# A helical minibinder against a SpoVG family protein

The target was a SpoVG family protein from an unclassified member of Candidatus Omnitrophota. Its site combined strand residues with a short helix and loops, offering nonpolar side chains, exposed backbone and a few positive charges.

Target sequence: MRPDQSTTPLSISEVDIIPVKPRNGLIAFASCVVNGQLYLGNIAIHTRLDGSGYRLVFPVKVLPNGKEIQCVPPVTRQAGDRLLEAIVEKFEALIASAKRDEDVASTARQPGGSHGNGSASTP

The starting design was a 92-residue helical minibinder: GMTKEEKKEYLSEIGKEMLQILKILQEEFENEEFEDEELDYSIENLKRILNNIDILIEAVKEVDDPELLEFVEELKKEWYKLYMEVVERRLN

Here is the predicted structure of the unmutated complex.
């Protein structure tokens, strides 16, 4: 039987990334689930101005009286760091996969011979 | 155009979400070690959350729902308790 009394660190799961056309540093939106319970959505991913990485911008909620509150400020630095790490890891994996697929497609077409190379073996 | 009932539901969902966040944070502070600088960071963010709850309470008062108002006022008390525990931990 696996013990259930161990420390339960903050876990980030179900990370989903929706890339967008870059604008003013914005490159994607993210969503995830915290500790299997709390859904966080519409998290904006921005490039940092100095090119040193990424930052997250959390959505605000507009209340019926017109005033705004922030939906989820990370209260601890550790929680903010874990969110950023999980989201950036997924984003970079998505970008790397897209690059690999592009490289494979380019290699499969072979320069100068796509049509005429249909039945030919490699070079 | 939201109806009064739609406003109540929206505000109630915000309060429930903040309660879920509170429980996650209580567990985090119970189970992890924090340096003084990290506690200072958390104290500033907890102040922001308490201000957000005050804003939420004012919006709830406008929909005239005594049960919802009681819920968000209790929510503030619980968040304030966490805030005070973190401050006390920082000072000791």
């Amino acid at each position: 039987m696996r013990p259930d009394q161990s420390t339960t660190p903050l876990s980030i799961s179900e990370v989903d990334i929706i890339p967008v056309k870059p604008r003013n540093g914005l490159i994607a939106f993210a969503s995830c689930v915290v500790n299997g319970q709390l859904y966080l959505g519409n998290i904006a991913i921005h490039t940092r101005l100095d090119g040193s990485g990424y930052r997250l911008v959390f959505p605000v909620k507009v209340l019926p009286n017109g005033k705004e509150i922030q939906c989820v400020p990370p209260v601890t630095r550790q929680a903010g760091d874990r969110l950023l790490e999980a989201i950036v890891e997924k984003f970079e994996a998505l970008i790397a996969s897209a690059k690999r697929d592009e490289d494979v497609a380019s290699t499969a077409r072979q320069p100068g011979g796509s049509h005429g190379n249909g039945s030919a073996s490699t070079p | 155009g939201m109806t009064k009932e739609e406003k109540k539901e929206y505000l109630s969902e915000i309060g429930k979400e903040m309660l879920q966040i509170l429980k996650i944070l209580q567990e985090e502070f119970e189970n992890e070690e924090f340096e003084d600088e990290e506690l200072d960071y958390s104290i500033e963010n907890l102040k922001r959350i308490l201000n957000n709850i005050d804003i939420l309470i004012e919006a709830v008062k406008e929909v005239d729902d005594p049960e919802l108002l009681e819920f968000v006022e209790e929510l503030k008390k619980e968040w304030y308790k966490l805030y005070m525990e973190v401050v006390e931990r920082r000072l000791n």

Its first two helices ran along the target from Pro64 to Gln78, also reaching the target's Leu38. Structures and binding outcomes alike were predicted from models, never measured. Each mutant was made from the running best and compared with it, and its mutations were carried forward only if predicted binding improved.

## Around the target's Val75

L25V shortened a first-helix leucine that packed against the target's Val75. It was predicted to make binding stronger, and the mutant became the running best. Val25 kept the contact, and the binder's Phe29 now reached Val75 too. The smaller side chain may have let the helix settle more comfortably against the target.

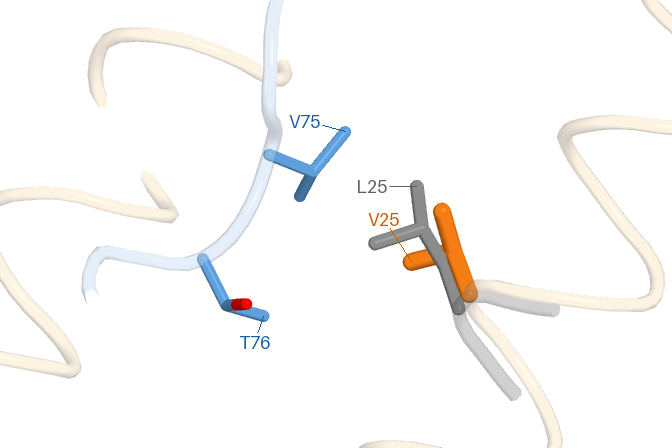
L25V beside Val75 and Thr76, with the old side chain gray, the new one orange and target residues blue. Only one of the repeated predictions is pictured each time, with dashes for its possible hydrogen bonds; a bond that most other predictions lack is treated as absent in the text.

E74D altered a third-helix glutamate with no steady target contact. It was neutral for predicted binding. Asp74 also stayed clear of the target, and new contacts from the binder's Phe34 and Glu38 to the target's Gln78 brought no evident benefit.

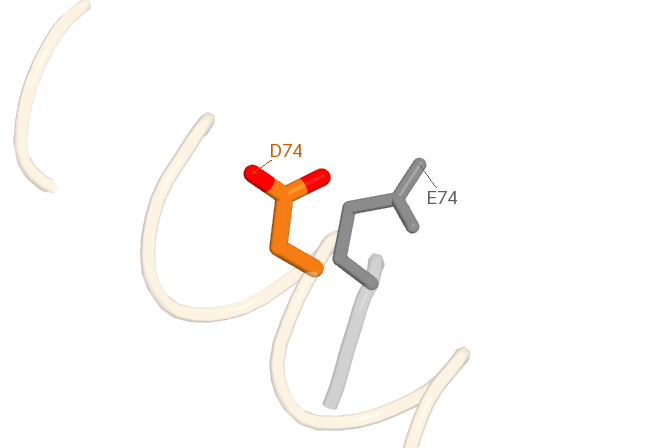
E74D, with no target residue close enough to be drawn.

E17L/E35D/S42E changed a first-helix glutamate paired with the target's Lys61, a loop glutamate without steady contacts, and a second-helix serine that packed on the target's Val75 and hydrogen-bonded to its backbone. With these included, the binder was expected to underperform the running best. Leu17 traded its salt bridge for packing on the target's Leu38, Cys71 and Val72, while Glu42 shifted to Thr76 and the Arg77 backbone. A long, charged side chain may have fitted poorly in the serine's place, though no mutation was isolated.

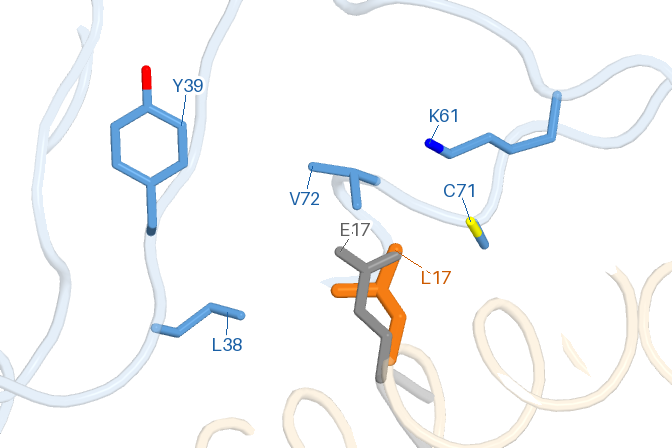
E17L with the target's Leu38, Lys61, Cys71 and Val72.

L46W enlarged a second-helix leucine resting on the target's Val75. It made predicted binding much weaker. Trp46 still touched Val75, but the binder's Phe29 and Ser42 no longer packed there. The bulky indole probably crowded a space that several side chains had shared.

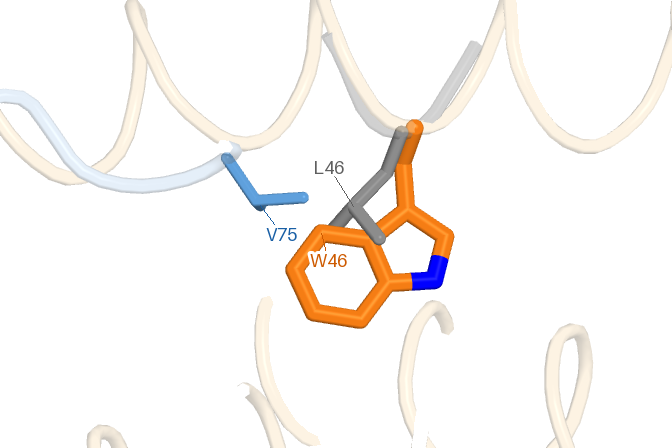
L46W against the target's Val75.

## Along the first two helices

In E28M/E38W/E62Y, the first-helix Glu28 had packed on the target's Leu10 and Thr76 and hydrogen-bonded to the latter. In the second helix, Glu38 had lacked steady contacts and Glu62 had grazed the target's Asn65. The combination was unfavorable for predicted binding. Met28 lay against the target's Pro9, Thr76, Gln78 and Ala79, Trp38 against Arg77 and Gln78, and Tyr62 against Asn65. This added packing may not have repaid the lost hydrogen bond.

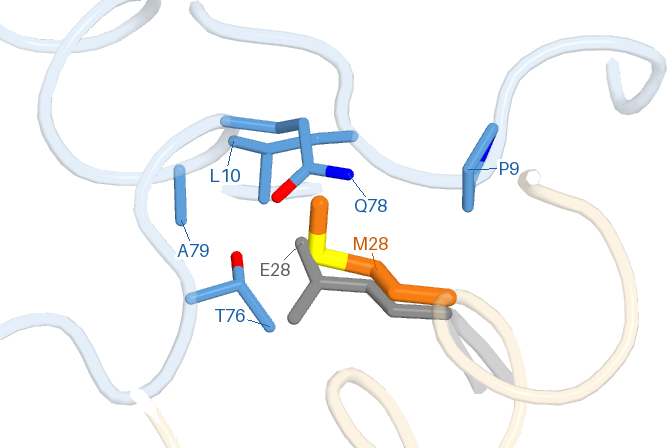
E28M among the target's Pro9, Leu10, Thr76, Gln78 and Ala79.

N45R replaced a second-helix asparagine hydrogen-bonded to the backbone of the target's Pro74. Carrying it, the binder was predicted to track the running best closely. Arg45 gave up that bond and packed on the target's Val75, perhaps an even exchange.

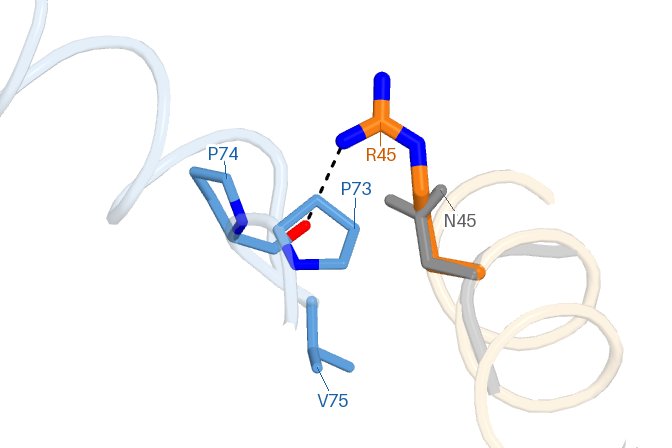
N45R beside the target's Pro73, Pro74 and Val75.

E17K/E32R/E35D reversed the charge paired with the target's Lys61 and changed two loop glutamates, of which Glu32 had brushed target residues 7 to 9 and Gln78, and Glu35 had touched nothing steadily. Predicted binding was no different. Lys17 packed on the target's Leu38 and hydrogen-bonded to the Tyr39 backbone, while Arg32 met Gln78. The salt bridge appeared replaceable, which turned suspicion for the earlier triple mutant toward S42E.

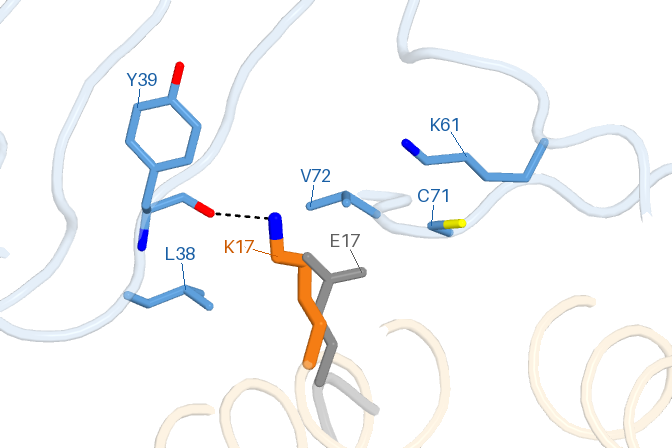
E17K with the target's Leu38, Tyr39 and Lys61.

K4R exchanged a first-helix lysine that had no steady partner on the target. It was neutral in the prediction. Arg4 found no partner either, as might be expected for a conservative change outside the interface.

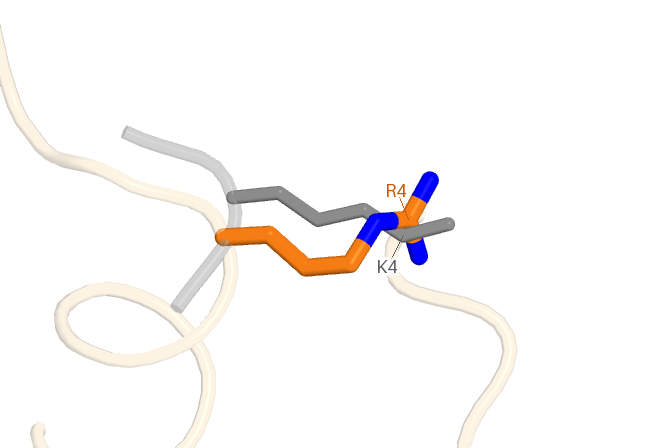
K4R, with no target residue near enough to show.

I14V/E32T/E38D shortened the first-helix isoleucine lying on the target's Lys61, the lightly engaged loop residue Glu32, and the unengaged Glu38. With all three, the binder was expected to keep pace with the running best. Val14 only skimmed the target and Thr32 barely reached its Thr7, but Asp38 formed a salt bridge with the target's Arg77 and a hydrogen bond with Gln78. Polar gains may have offset thinner packing.

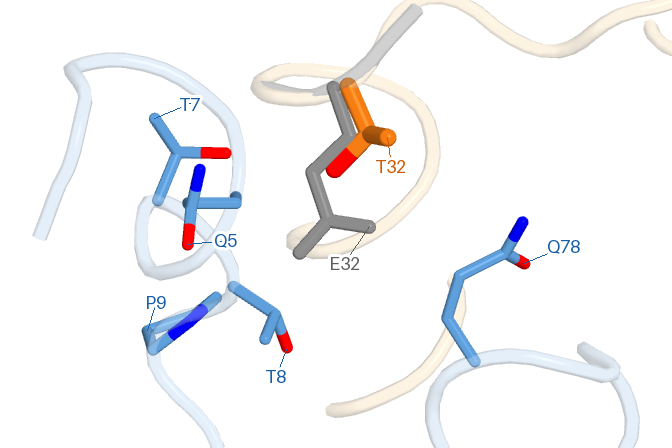
E32T near the target's Thr7, Thr8, Pro9 and Gln78.

I21V/E28V/S42V put valine in place of the first-helix isoleucine on the target's Leu38 and Val72, the glutamate bonded to Thr76, and the serine bonded to the Val75 backbone. It made modeled binding weaker. Val21 retained only the target's Val72, Val28 packed only on Pro9, and Val42 lay on Val75 and Thr76. Valine's side chain cannot hydrogen-bond, so either lost polar link could have contributed, as could the reduced packing.

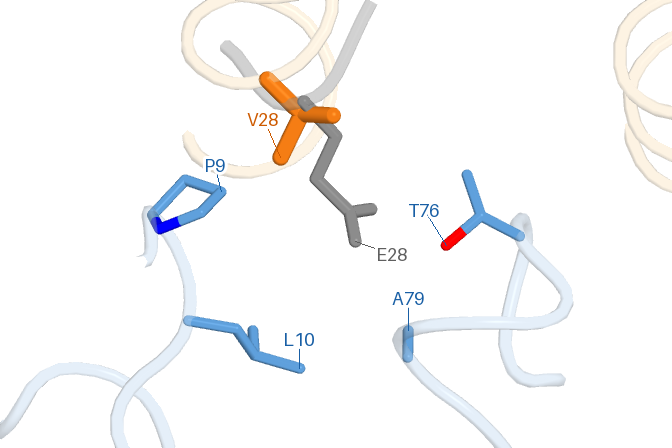
E28V with the target's Pro9, Leu10, Thr76 and Ala79.

F34Y/I49V/E62R changed a loop phenylalanine on the target's Thr76 and two second-helix residues, Ile49 grazing the target's Pro73 and Val75, and Glu62 grazing Asn65. The set was neutral for predicted binding. Tyr34 kept the Thr76 contact and added Gln78, Val49 remained marginal, and Arg62 packed on Asn65. Preserving an aromatic ring while varying weak contacts plausibly disturbed little.

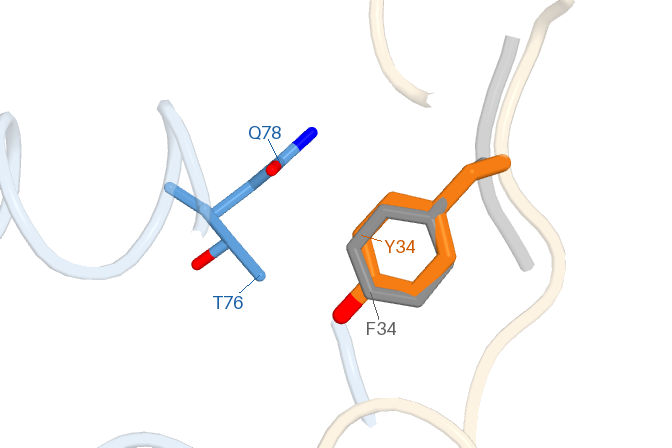
F34Y beside the target's Thr76 and Gln78.

E17F changed only the glutamate paired with the target's Lys61. With it, the binder was predicted to stay level with the running best. Phe17 packed on the target's Leu38, Leu40 and Cys71. This position apparently lay between a charge and a nonpolar patch and could use either.

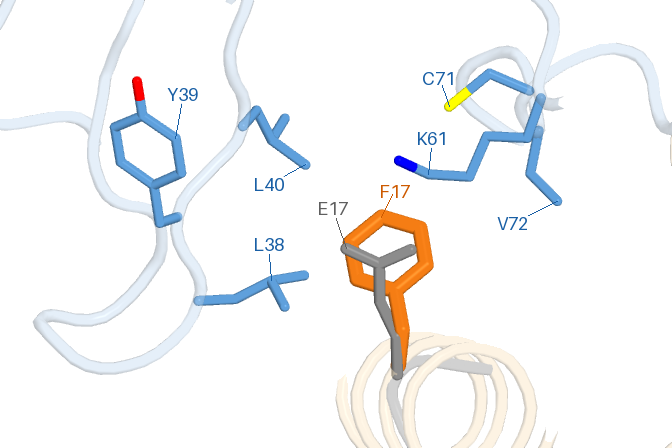
E17F with the target's Leu38, Leu40, Lys61 and Cys71.

E28F/E33G/E62Q replaced the glutamate bonded to the target's Thr76, a loop glutamate brushing its Gln78, and the glutamate brushing its Asn65. Predicted binding became weaker. Phe28 spread over the target's Pro9, Leu10, Thr76 and Gln78 without a hydrogen bond, Gly33 made no steady contact, and Gln62 stayed marginal. The missing bond was again a suspect, although glycine could also have loosened the loop.

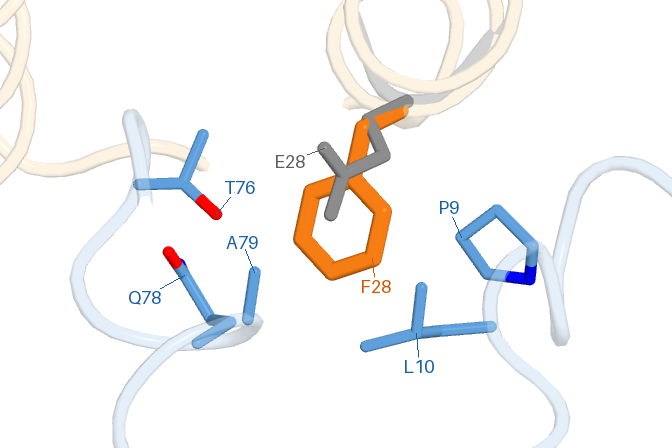
E28F among the target's Pro9, Leu10, Thr76 and Gln78.

L11M/E28K/Y41W altered a first-helix leucine on the target's Pro64, the glutamate bonded to Thr76, and a second-helix tyrosine on Thr76 and Arg77. It was unfavorable for modeled binding. Met11 kept the Pro64 contact and Trp41 extended to the target's Val75, but Lys28 merely packed on Thr76. Every replacement of Glu28 had lost the hydrogen bond and accompanied a decline, suggesting a role for the carboxylate, though it was never changed alone.

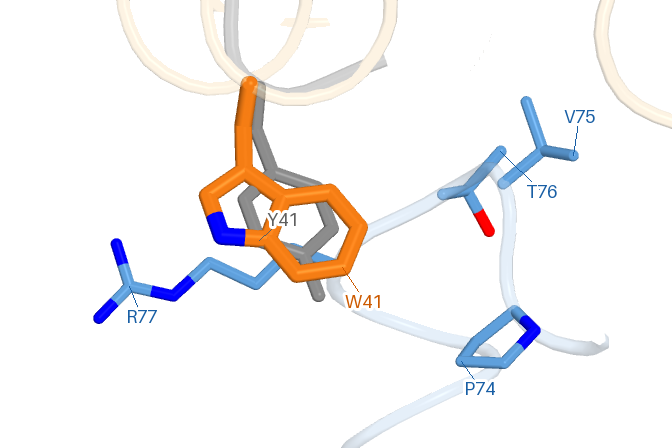
Y41W against the target's Pro74, Val75, Thr76 and Arg77.

## Beside the target's Leu63 and Pro64

Y10W replaced a first-helix tyrosine that hydrogen-bonded to the target's Val62 backbone and packed on Leu63 and Pro64. The binder carrying it was expected to match the running best. Trp10 kept only the Pro64 contact, while the binder's Glu62 settled against the target's Asn65. The tyrosine's hydrogen bond seemed to contribute little.

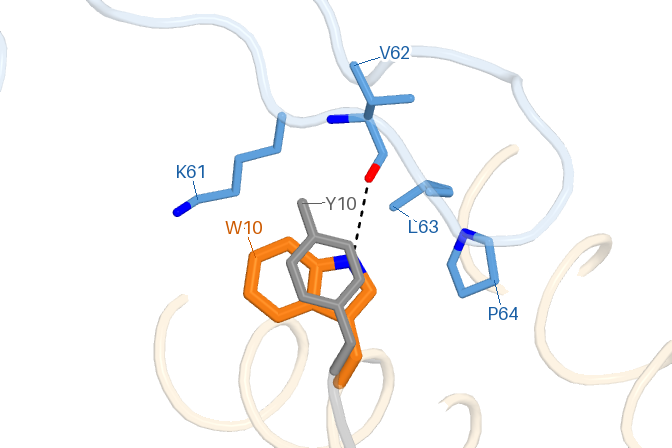
Y10W beside the target's Val62, Leu63 and Pro64.

L56V trimmed a second-helix leucine that barely reached the target's Leu63. It left predicted binding essentially unchanged. Val56 brushed the target's Leu63 and Ile69, and the binder's Ala59 gained contact with Asn65. So slight a contact probably left little to lose.

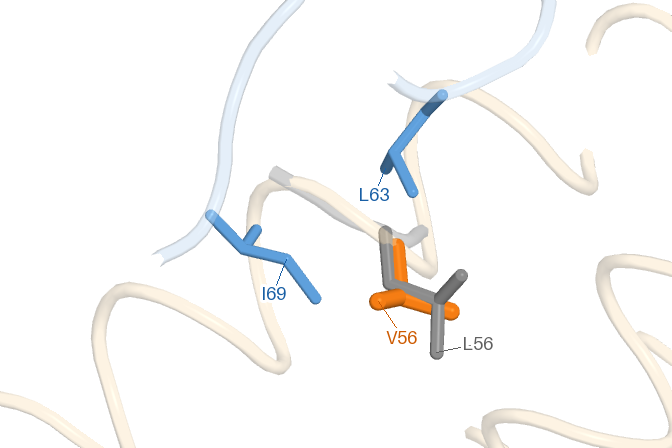
L56V near the target's Leu63 and Ile69.

Y10D/N31Q/E37Q removed the ring lying on the target's Leu63 and Pro64, and changed a first-helix asparagine grazing its Thr7 and a second-helix glutamate grazing its Arg77. The combination was neutral for predicted binding. Asp10 scarcely touched the target's Val62 and Pro64, and both glutamines remained peripheral. Even the aromatic ring appeared dispensable in this setting.

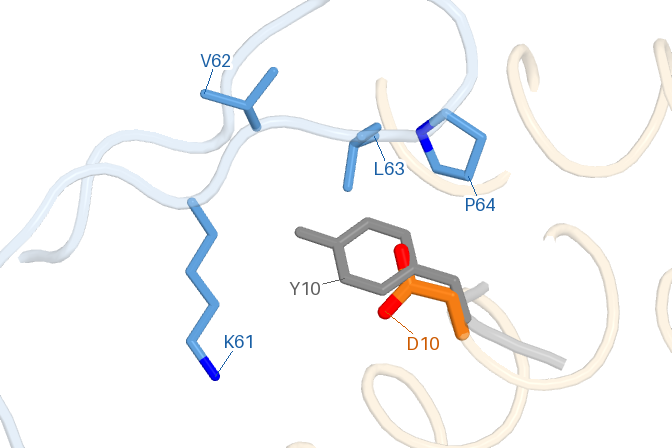
Y10D near the target's Val62, Leu63 and Pro64.

## From the target's Leu38 to Val75

Q20I/I21H/N31K changed three first-helix residues: Gln20 on the target's Leu38, Ile21 on Leu38 and Val72, and Asn31 just touching Thr7. With these included, the binder was predicted to outbind the running best, and it took over that role. Ile20 packed on the target's Gln37 and Leu38. His21 preserved the isoleucine's contacts and hydrogen-bonded to the target's Pro73 backbone, while Lys31 only brushed Pro3. The binder's Asn45 lost its bond to the target's Pro74. Broader nonpolar packing and histidine's ability to both pack and donate a hydrogen bond were plausible causes, but their shares could not be separated.

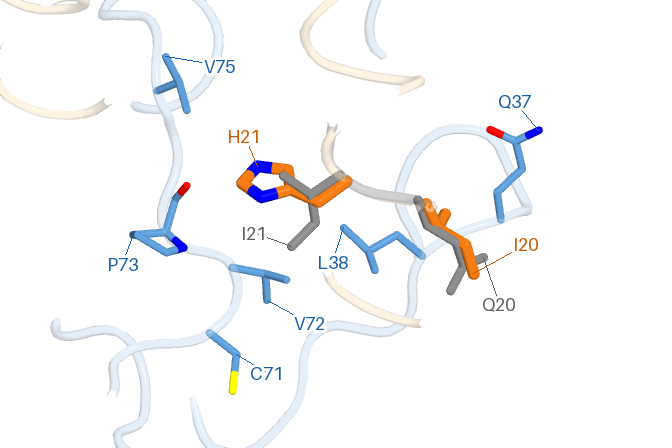
Q20I and I21H with the target's Gln37, Leu38, Val72 and Pro73.

L46I, made in this new background, replaced the leucine on the target's Val75 with its isomer. Predicted binding was no different. Ile46 kept the contact, although the binder's Phe29 lost its own to Val75. Together with the tryptophan result, this suggested that size mattered more here than branching.

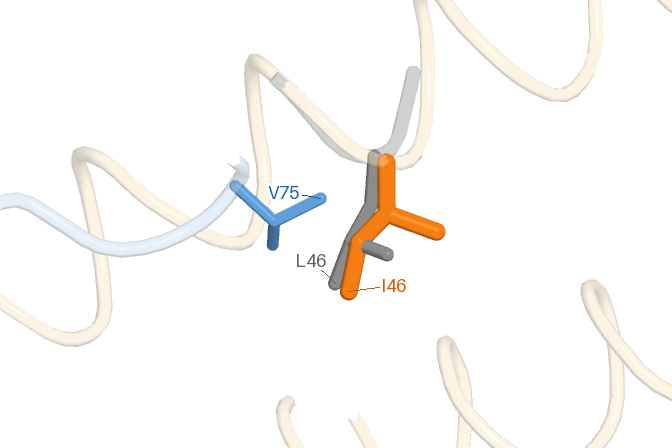
L46I against the target's Val75.

## What the target wants from a binder

The best design carried Q20I/I21H/L25V/N31K and was predicted, with a confidently modeled interface, to bind far better than the start.

Final sequence: GMTKEEKKEYLSEIGKEMLIHLKIVQEEFEKEEFEDEELDYSIENLKRILNNIDILIEAVKEVDDPELLEFVEELKKEWYKLYMEVVERRLN

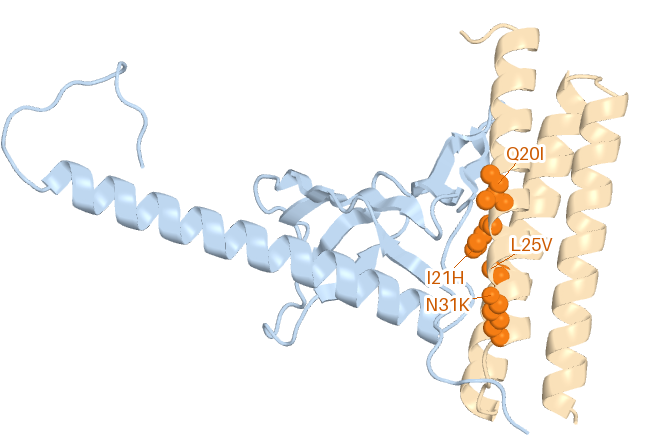
The final complex, with the target pale blue, the binder pale orange and side chains that differ from the start as orange spheres.

The predictions favored a close, uncrowded fit around the target's Val75, with valine at binder position 25 and leucine or isoleucine at 46. They favored keeping Glu28 to hydrogen-bond with the target's Thr76 and the small Ser42 to bond with the Val75 backbone, although both inferences rested on combined mutations. Near the target's Leu38 and Pro73, they favored a nonpolar Ile20 and a hydrogen-bonding His21, introduced together with the peripheral Lys31. Aromatic residues at binder positions 34 and 41 covered the target's Thr76, though the need for those rings went untested.

Binder positions 10, 17, 32 and 45 tolerated quite different side chains, and extra contacts alone did not ensure better predicted binding. The models argued most clearly against tryptophan at position 46 and, more tentatively, against giving up the hydrogen bonds of Glu28 and Ser42 for additional packing.